User: The target is adenylate kinase from Crateriforma conspicua.

Target sequence: MNASNRRGVDHNDAPVFRIVFIGPPGAGKGTQCRRLSERLSIPHLSTGEMLRATKDGSEVGALVASHIDGGRLAPDDLVMKILTRRLEKADCSSGYLLDGFPRNVQQARLMDDYLSSQDEQLTHVISLCVPQEILIERLARRAETEDRDDDTDETIRVRLEIFESQTRPVLDYYRQSGILTDVDGTGTMDEVSQRLLACVV

Starting binder: MSLALQEALLELVQRITRALQRFKRRYPGVLDDDDDDASESSSSSSDDGGGVSPATRRLARLAKRLARRIMLMLVRAQLSGAAFDQ

Predicted complex (target, then binder):
């Protein structure tokens, strides 16, 4: 048990984990998020899961309509409404692991504002760090498996640059508040999983 | 969807929404989500709400639907968007 009274502990009962997981494409983030969320018995909330909700939900259509009719022009506010509705479900009461959100500083601020309104806060923000050349190699290998276009190396580098430029401000935001932990994402999957678990327990 | 395209679509939604807000101020109630043109055909009322031509009303409703669809596309792009979460 770590010495931090606030890490993973909410109201001096069961530990609570409110985790933001940040990592570039090719870092193994999805696998690591699933493994960590299973170990902590909390939901793994990916943007893919929430995207699927937007396809089936007339409820999301109503949110969009209300947003436009109210003269609100910021899609970040609408994204946040979709997310917070998910967080209010009972399976999130012991915490959650957010994978792919927030994606910009506006979303990060909206998340903090929401949690503060509930007298809560994120317990951990984890940045999974992998050297760029390793990421490029992994992504190129994945592209060959799924697509035969070898011109993907330049495209992969552009994607990583876009990720870095969009993510850097979010990392700076969390680093300034002192909640960000950088975790070495190199090595075996088990080694990385152990480092991640050590960050939160 | 590229960041440039997302920015262009957001600008388009902003322009449409501002125009719709001006339209709603000028013609209150005309764009309430009445689901058919029956409000026009039941338009024994060529008064305040009916002071706008049927063609203009249809154009404004189309613009409203377009703005909603584009905003949903932008939200979905943000949720799937960088596709970097794999």
């Amino acid at each position: 048990m770590n010495a931090s009274n606030r890490r993973g502990v909410d109201h001096n009962d069961a530990p609570v984990f409110r985790i933001v997981f940040i990592g570039p494409p090719g870092a193994g983030k999805g696998t690591q998020c699933r493994r960590l969320s299973e170990r902590l018995s909390i939901p793994h909330l990916s943007t893919g899961e929430m995207l699927r909700a937007t396809k089936d939900g007339s409820e999301v259509g109503a949110l969009v309509a209300s947003h436009i009719d109210g003269g609100r022009l910021a899609p970040d506010d609408l994204v946040m409404k979709i997310l917070t509705r998910r967080l209010e479900k009972a399976d999130c009461s012991s915490g959650y692991l957010l994978d792919g959100f927030p994606r910009n500083v506006q979303q990060a601020r909206l998340m903090d504002d929401y949690l503060s309104s509930q007298d809560e806060q994120l317990t951990h923000v984890i940045s999974l760090c992998v050297p760029q050349e390793i990421l490029i190699e992994r992504l190129a290998r994945r592209a060959e498996t799924e697509d035969r276009d070898d011109d993907t190396d330049e495209t992969i580098r552009v994607r990583l640059e876009i990720f870095e430029s969009q993510t850097r401000p979010v990392l700076d935001y969390y680093r300034q508040s002192g909640i960000l932990t950088d975790v070495d994402g190199t090595g075996t999957m088990d080694e990385v999983s152990q480092r991640l678990l050590a960050c939160v327990v | 969807m590229s960041l440039a395209l997302q920015e262009a679509l957001l600008e388009l939604v902003q322009r449409i929404t501002r125009a719709l807000q001006r339209f709603k101020r000028r013609y209150p109630g005309v764009l309430d989500d009445d689901d058919d043109d029956a409000s026009e055909s039941s338009s024994s009322s060529s008064d305040d709400g009916g002071g706008v031509s049927p063609a203009t009303r249809r154009l404004a409703r189309l613009a409203k639907r377009l703005a909603r669809r584009i905003m949903l596309m932008l939200v979905r792009a943000q949720l799937s968007g960088a596709a970097f979460d794999q």

Expert: All structures and outcomes here are computed rather than measured, so real binding may differ.

User: Which direction does predicted binding move with binder substitutions L3R, Q14L and L79Q?

Expert: Sharply downward. Originally, Leu3 has no steady contact, Gln14 rests on target Leu73, and Leu79 lies against target Met50 and Leu51 while its backbone hydrogen-bonds to Thr47. The variant cannot be placed reliably. Polar glutamine may suit that greasy patch poorly, but no substitution is isolated.

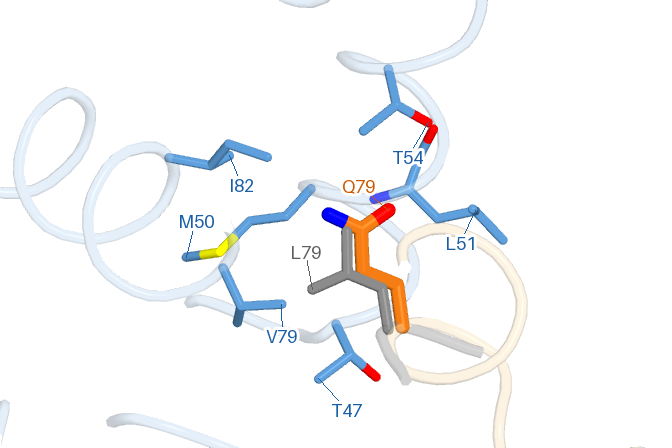
L79Q overlaid on the earlier pose by target Thr47, Met50 and Leu51, with the old side chain gray, the new orange and target residues blue. These views use one predicted model apiece and draw its polar contacts as dashes; the text follows the consensus of the predictions, so the two can differ.

User: I'm considering ordering L72W, F84S and D85V together. Is that better or worse than the parent sequence?

Expert: Worse; predicted binding drops. In the parent, Leu72 meets target Val64, Phe84 meets target Phe163, and Asp85 bonds with target Thr47 and Arg103. Losing an aromatic contact and a salt bridge could matter, as could tryptophan's bulk, but there is no dependable pose to consult.

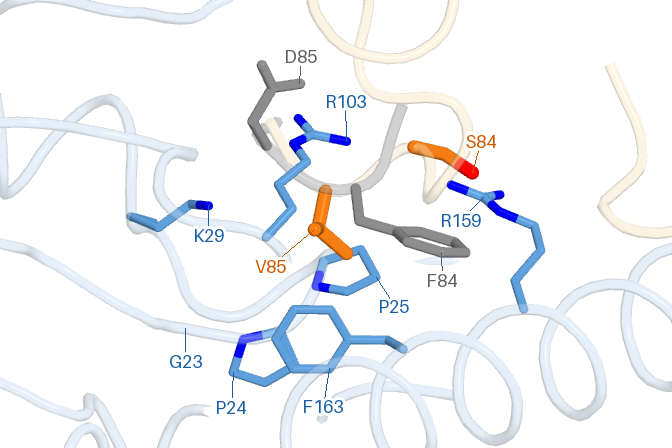
D85V and F84S overlaid on the earlier pose near target Arg103 and Phe163.

User: Would R68K hurt the binder's grip?

Expert: No, predicted binding holds steady. Arg68 lies along target Val64, Ala65 and Ile68 and pairs with Asp69, whereas lysine touches Gly61 and Val64. Binder Lys24 picks up a salt bridge to target Asp69, perhaps compensating, though binder Gln78 loses its hydrogen bond to target Asp76. The parent sequence stays.

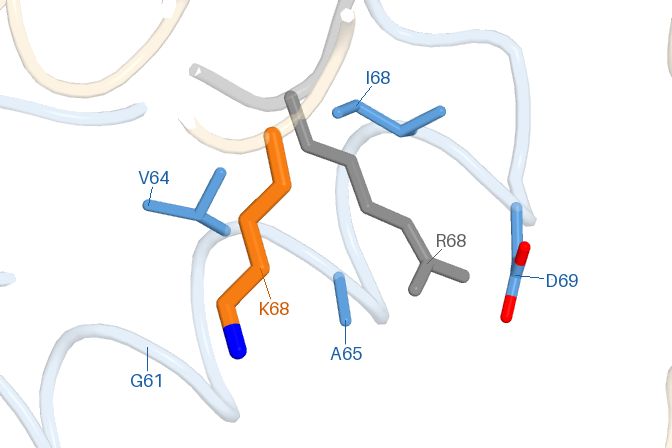
R68K beside target Gly61, Val64 and Asp69.

User: Which way does binding go with R76Q, Q78L and F84R?

Expert: Upward in the prediction, making this the parent sequence. Gln76 keeps arginine's contacts with target Leu51 and Thr54, except the bond to Thr54's backbone. Position 78 trades hydrogen bonds to target Asp76 and Gln107, and contact with Val79, for nonpolar packing against Pro75. Position 84 leaves target Phe163 and only grazes Arg148 and Arg159. Leucine's fit may help, but the credit cannot be divided.

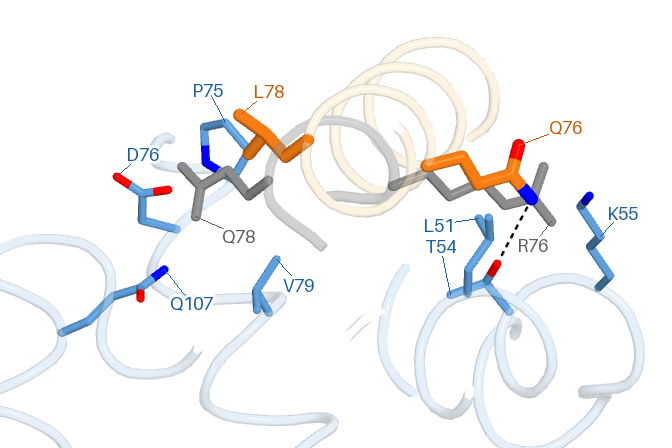
Q78L and R76Q near target Leu51, Thr54 and Pro75.

User: Is Q21M a better or worse choice than this parent?

Expert: Worse; computed binding falls. Glutamine and methionine both just brush target Asp69 and Gly71, so the contacts don't explain it.

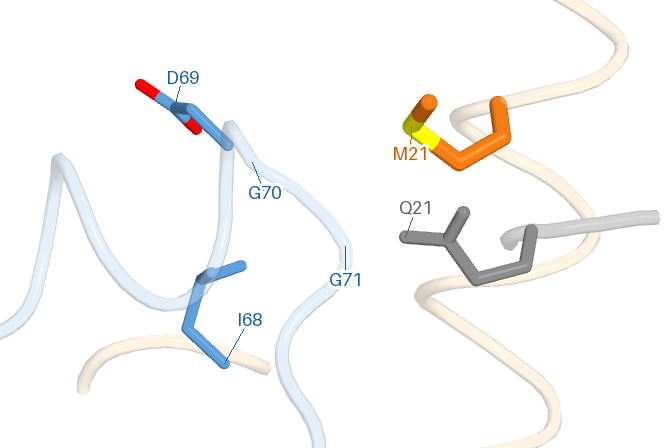
Q21M near target Asp69 and Gly71.

User: Would L79M loosen the binder's hold?

Expert: Yes, it is expected to weaken binding. Both side chains touch target Thr47, Met50 and Leu51. Methionine exchanges target Phe101 for Val79 and Ile82 and adds a backbone hydrogen bond to Thr47, while binder Gln76 loses its bond to target Thr54. Branched leucine may seat the helix better than the longer, flexible methionine.

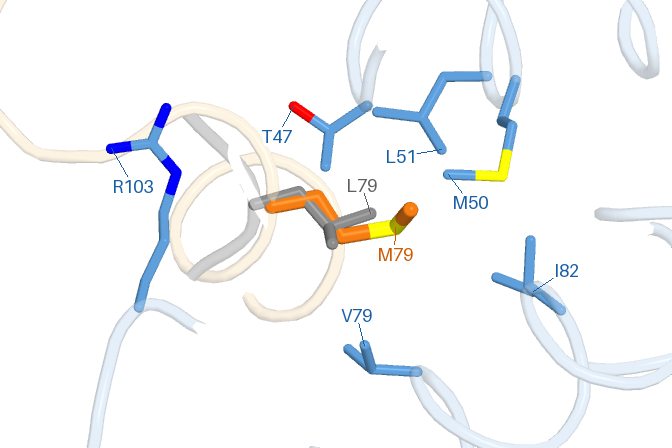
L79M among target Met50, Leu51, Val79 and Ile82, with the old binder overlaid on the new pose.

User: Where does binding move with D33G, K64R and L78Q?

Expert: Nowhere; the prediction stays about flat, and the parent is retained. Binder loop position 33 has no steady contact either way, and position 64 still skims target Asp69. Position 78 swaps packing on target Pro75 for a backbone hydrogen bond to Arg103. Binder Ala67 gains target Ile68, and binder Met71 trades target Val64 for His67. Gains and losses may cancel.

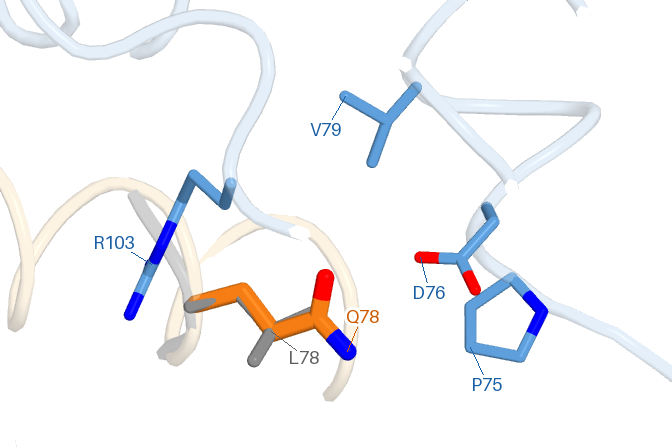
L78Q near target Pro75 and Arg103.

User: If I order A77P, should I expect better or worse binding?

Expert: Far worse, by prediction. Ala77 has no steady target contact, but it sits in the binder's second helix, which carries much of the interface. Proline lacks the backbone hydrogen a helix needs and probably distorts it. No reliable pose emerges.

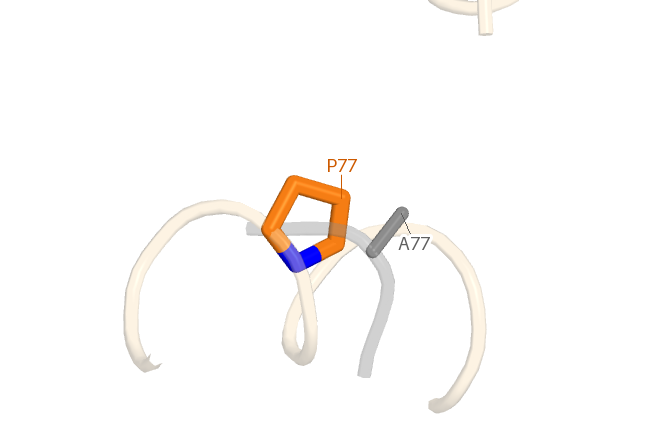
A77P, with no target residue close enough to draw.

User: Would Q14L hurt the grip?

Expert: No, modelled binding is about the same. Both residues lean on target Leu73 from the first helix, so a greasier side chain apparently adds little. The parent keeps Gln14. This suggests that L3R or L79Q drove the earlier three-way loss, although the parent differed.

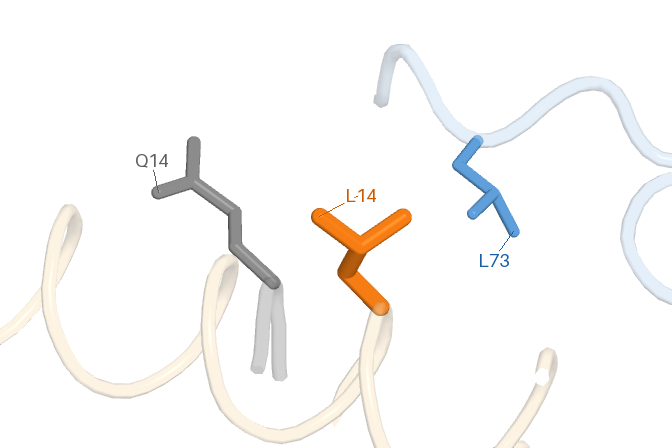
Q14L beside target Leu73.

User: Which direction does A82E take binding?

Expert: Downward, as computed. Ala82 nestles against target Thr47 and Arg103, while glutamate makes no lasting contact. Despite the chance to pair with arginine, it may be too large for this spot.

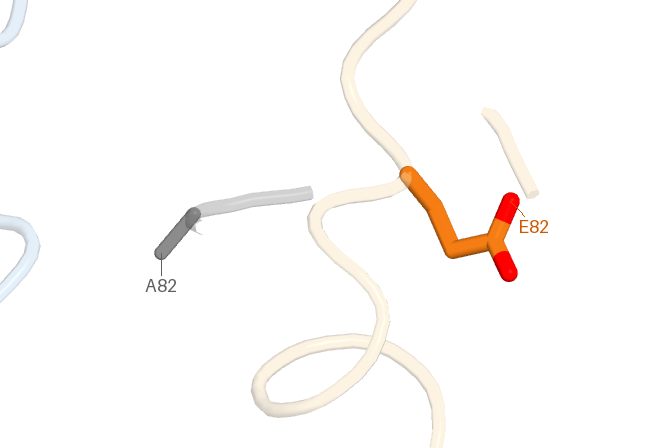
A82E, with the old binder overlaid on the new pose and no target residue close enough to draw.

User: Would R68Y be a better or worse order than the parent sequence?

Expert: Worse; expected binding drops. Tyrosine touches target Gly61, Val64 and Ala65, giving up Ile68 and the Asp69 salt bridge. Binder Lys64 gains a bridge to that aspartate, apparently without making up the difference. Since lysine was tolerated earlier, position 68 seems to prefer a flexible, positive side chain.

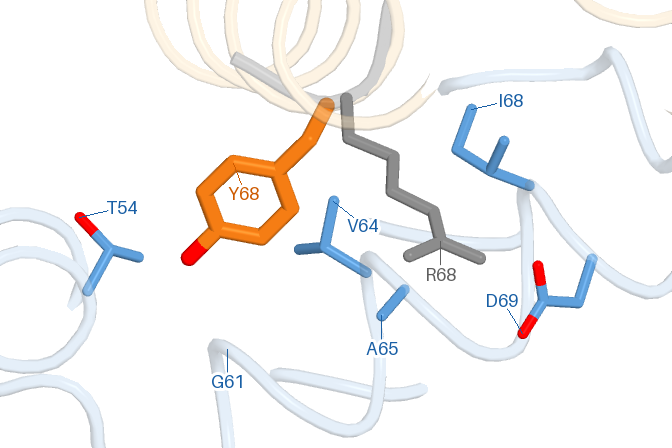
R68Y near target Val64, Ile68 and Asp69.

User: Would R18I, A67M and A83T together weaken the hold?

Expert: Yes, predicted binding weakens greatly, leaving no trustworthy pose. In the parent, Arg18 has no steady contact, Ala67 grazes target Ile68, and Ala83's backbone hydrogen-bonds to target Thr47. Enlarging the alanines could crowd the interface, but the individual effects are unknown.

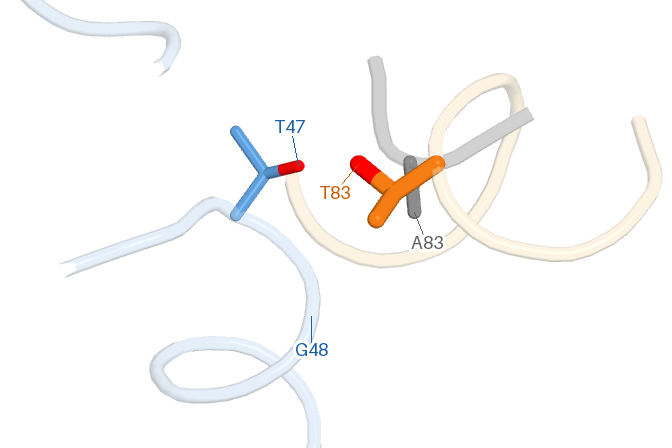
A83T overlaid on the earlier pose by target Thr47 and Gly48.

User: Which way does binding move with M71A?

Expert: Steeply downward in the prediction. Met71 reaches from the second helix to target Val64, Ile68, Leu73, Pro75 and Leu78. The variant has no convincing placement, probably because alanine is too short to fill that hydrophobic patch.

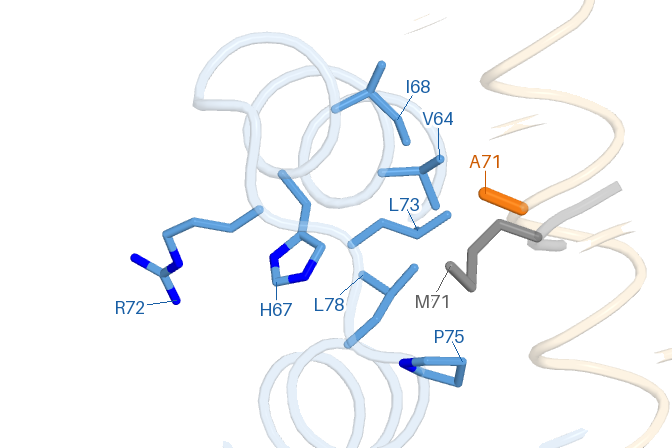
M71A among target Val64, Ile68, Leu73, Pro75 and Leu78.

User: I'm weighing Q21E, R68Y and A82S together. Better or worse than the parent?

Expert: Much worse, as modelled, and the new contacts are uncertain. R68Y, which removes the arginine paired with target Asp69, already hurts alone. Glu21 might also repel that aspartate, which Gln21 brushes, and Ser82 adds a hydroxyl where alanine meets target Thr47 and Arg103.

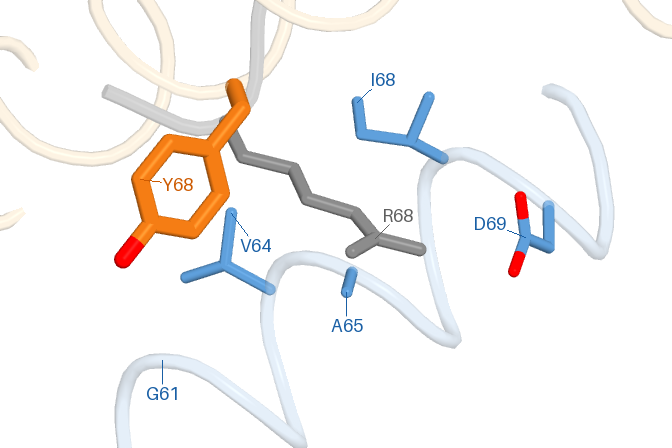
R68Y with target Val64, Ala65, Ile68 and Asp69.

User: Would K64R alone hurt the grip?

Expert: No, it improves predicted binding and joins the parent sequence. Like lysine, arginine only skims target Asp69, but binder Ala67 now meets target Ile68 and binder Met71 adds target His67, suggesting an indirect benefit through helix seating. D33G or L78Q presumably offset it earlier, with L78Q likelier because it sits at the interface.

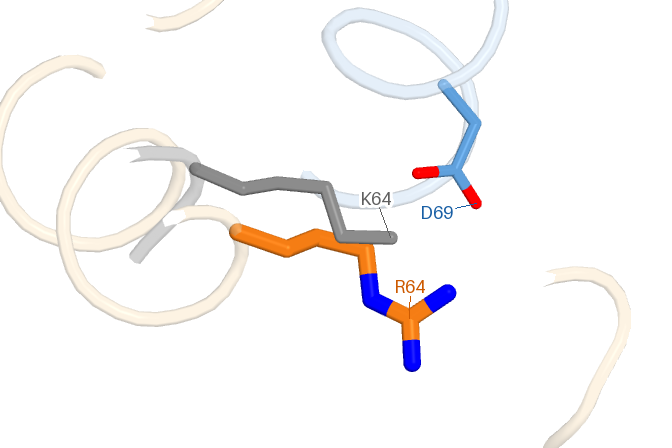
K64R near target Asp69.

User: Which direction does binding move with S80A?

Expert: Upward, by prediction, so it is kept. Both residues make only glancing contact with target Leu51, while binder Gln14 gains a hydrogen bond to target Leu73's backbone. Alanine favors helices more than serine does and may steady the second helix; the local contacts don't explain the gain.

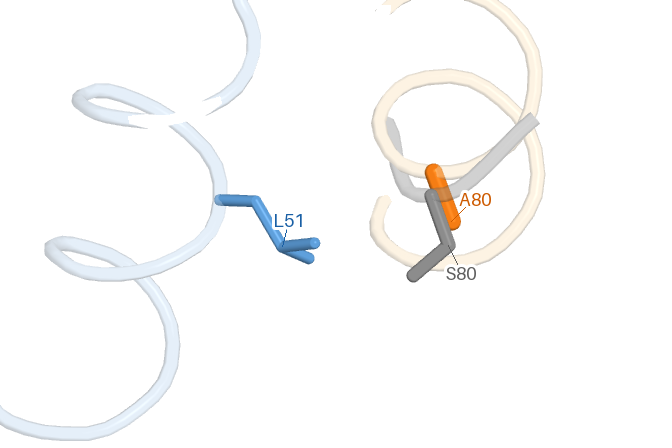
S80A near target Leu51.

User: Which design is best overall?

Expert: The one carrying K64R, R76Q, Q78L, S80A and F84R. It is predicted to bind far better than the start, with a confidently modelled interface.

Final binder: MSLALQEALLELVQRITRALQRFKRRYPGVLDDDDDDASESSSSSSDDGGGVSPATRRLARLARRLARRIMLMLVQALLAGAARDQ

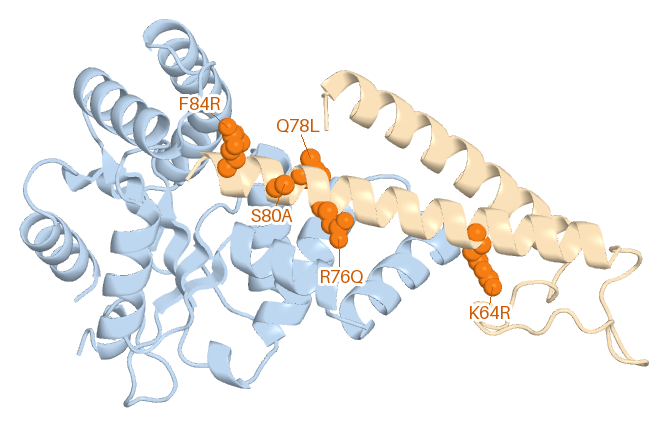
The final complex, with the target pale blue, the binder pale orange and side chains changed from the start as orange spheres.

User: What does this target want from a binder?

Expert: The predictions favor an unbroken second helix with a hydrophobic face: long Met71 against target Val64, Ile68 and Pro75, and branched Leu79 against target Met50, Leu51 and Phe101. Binder Leu72, Val75 and Leu78 extend that face, though none is tested alone. The first helix covers target Leu73, with glutamine or leucine tolerated at binder position 14.

Near target Asp69, they favor a positive residue at binder position 68, arginine over lysine at 64 and glutamine over methionine at 21. Small alanine suits 80 and 82. Binder Gln76 and Asp85 supply polar links to target Thr54 and Arg103, respectively.

They argue against proline at binder position 77, alanine at 71, methionine at 79, tyrosine at 68 and glutamate at 82.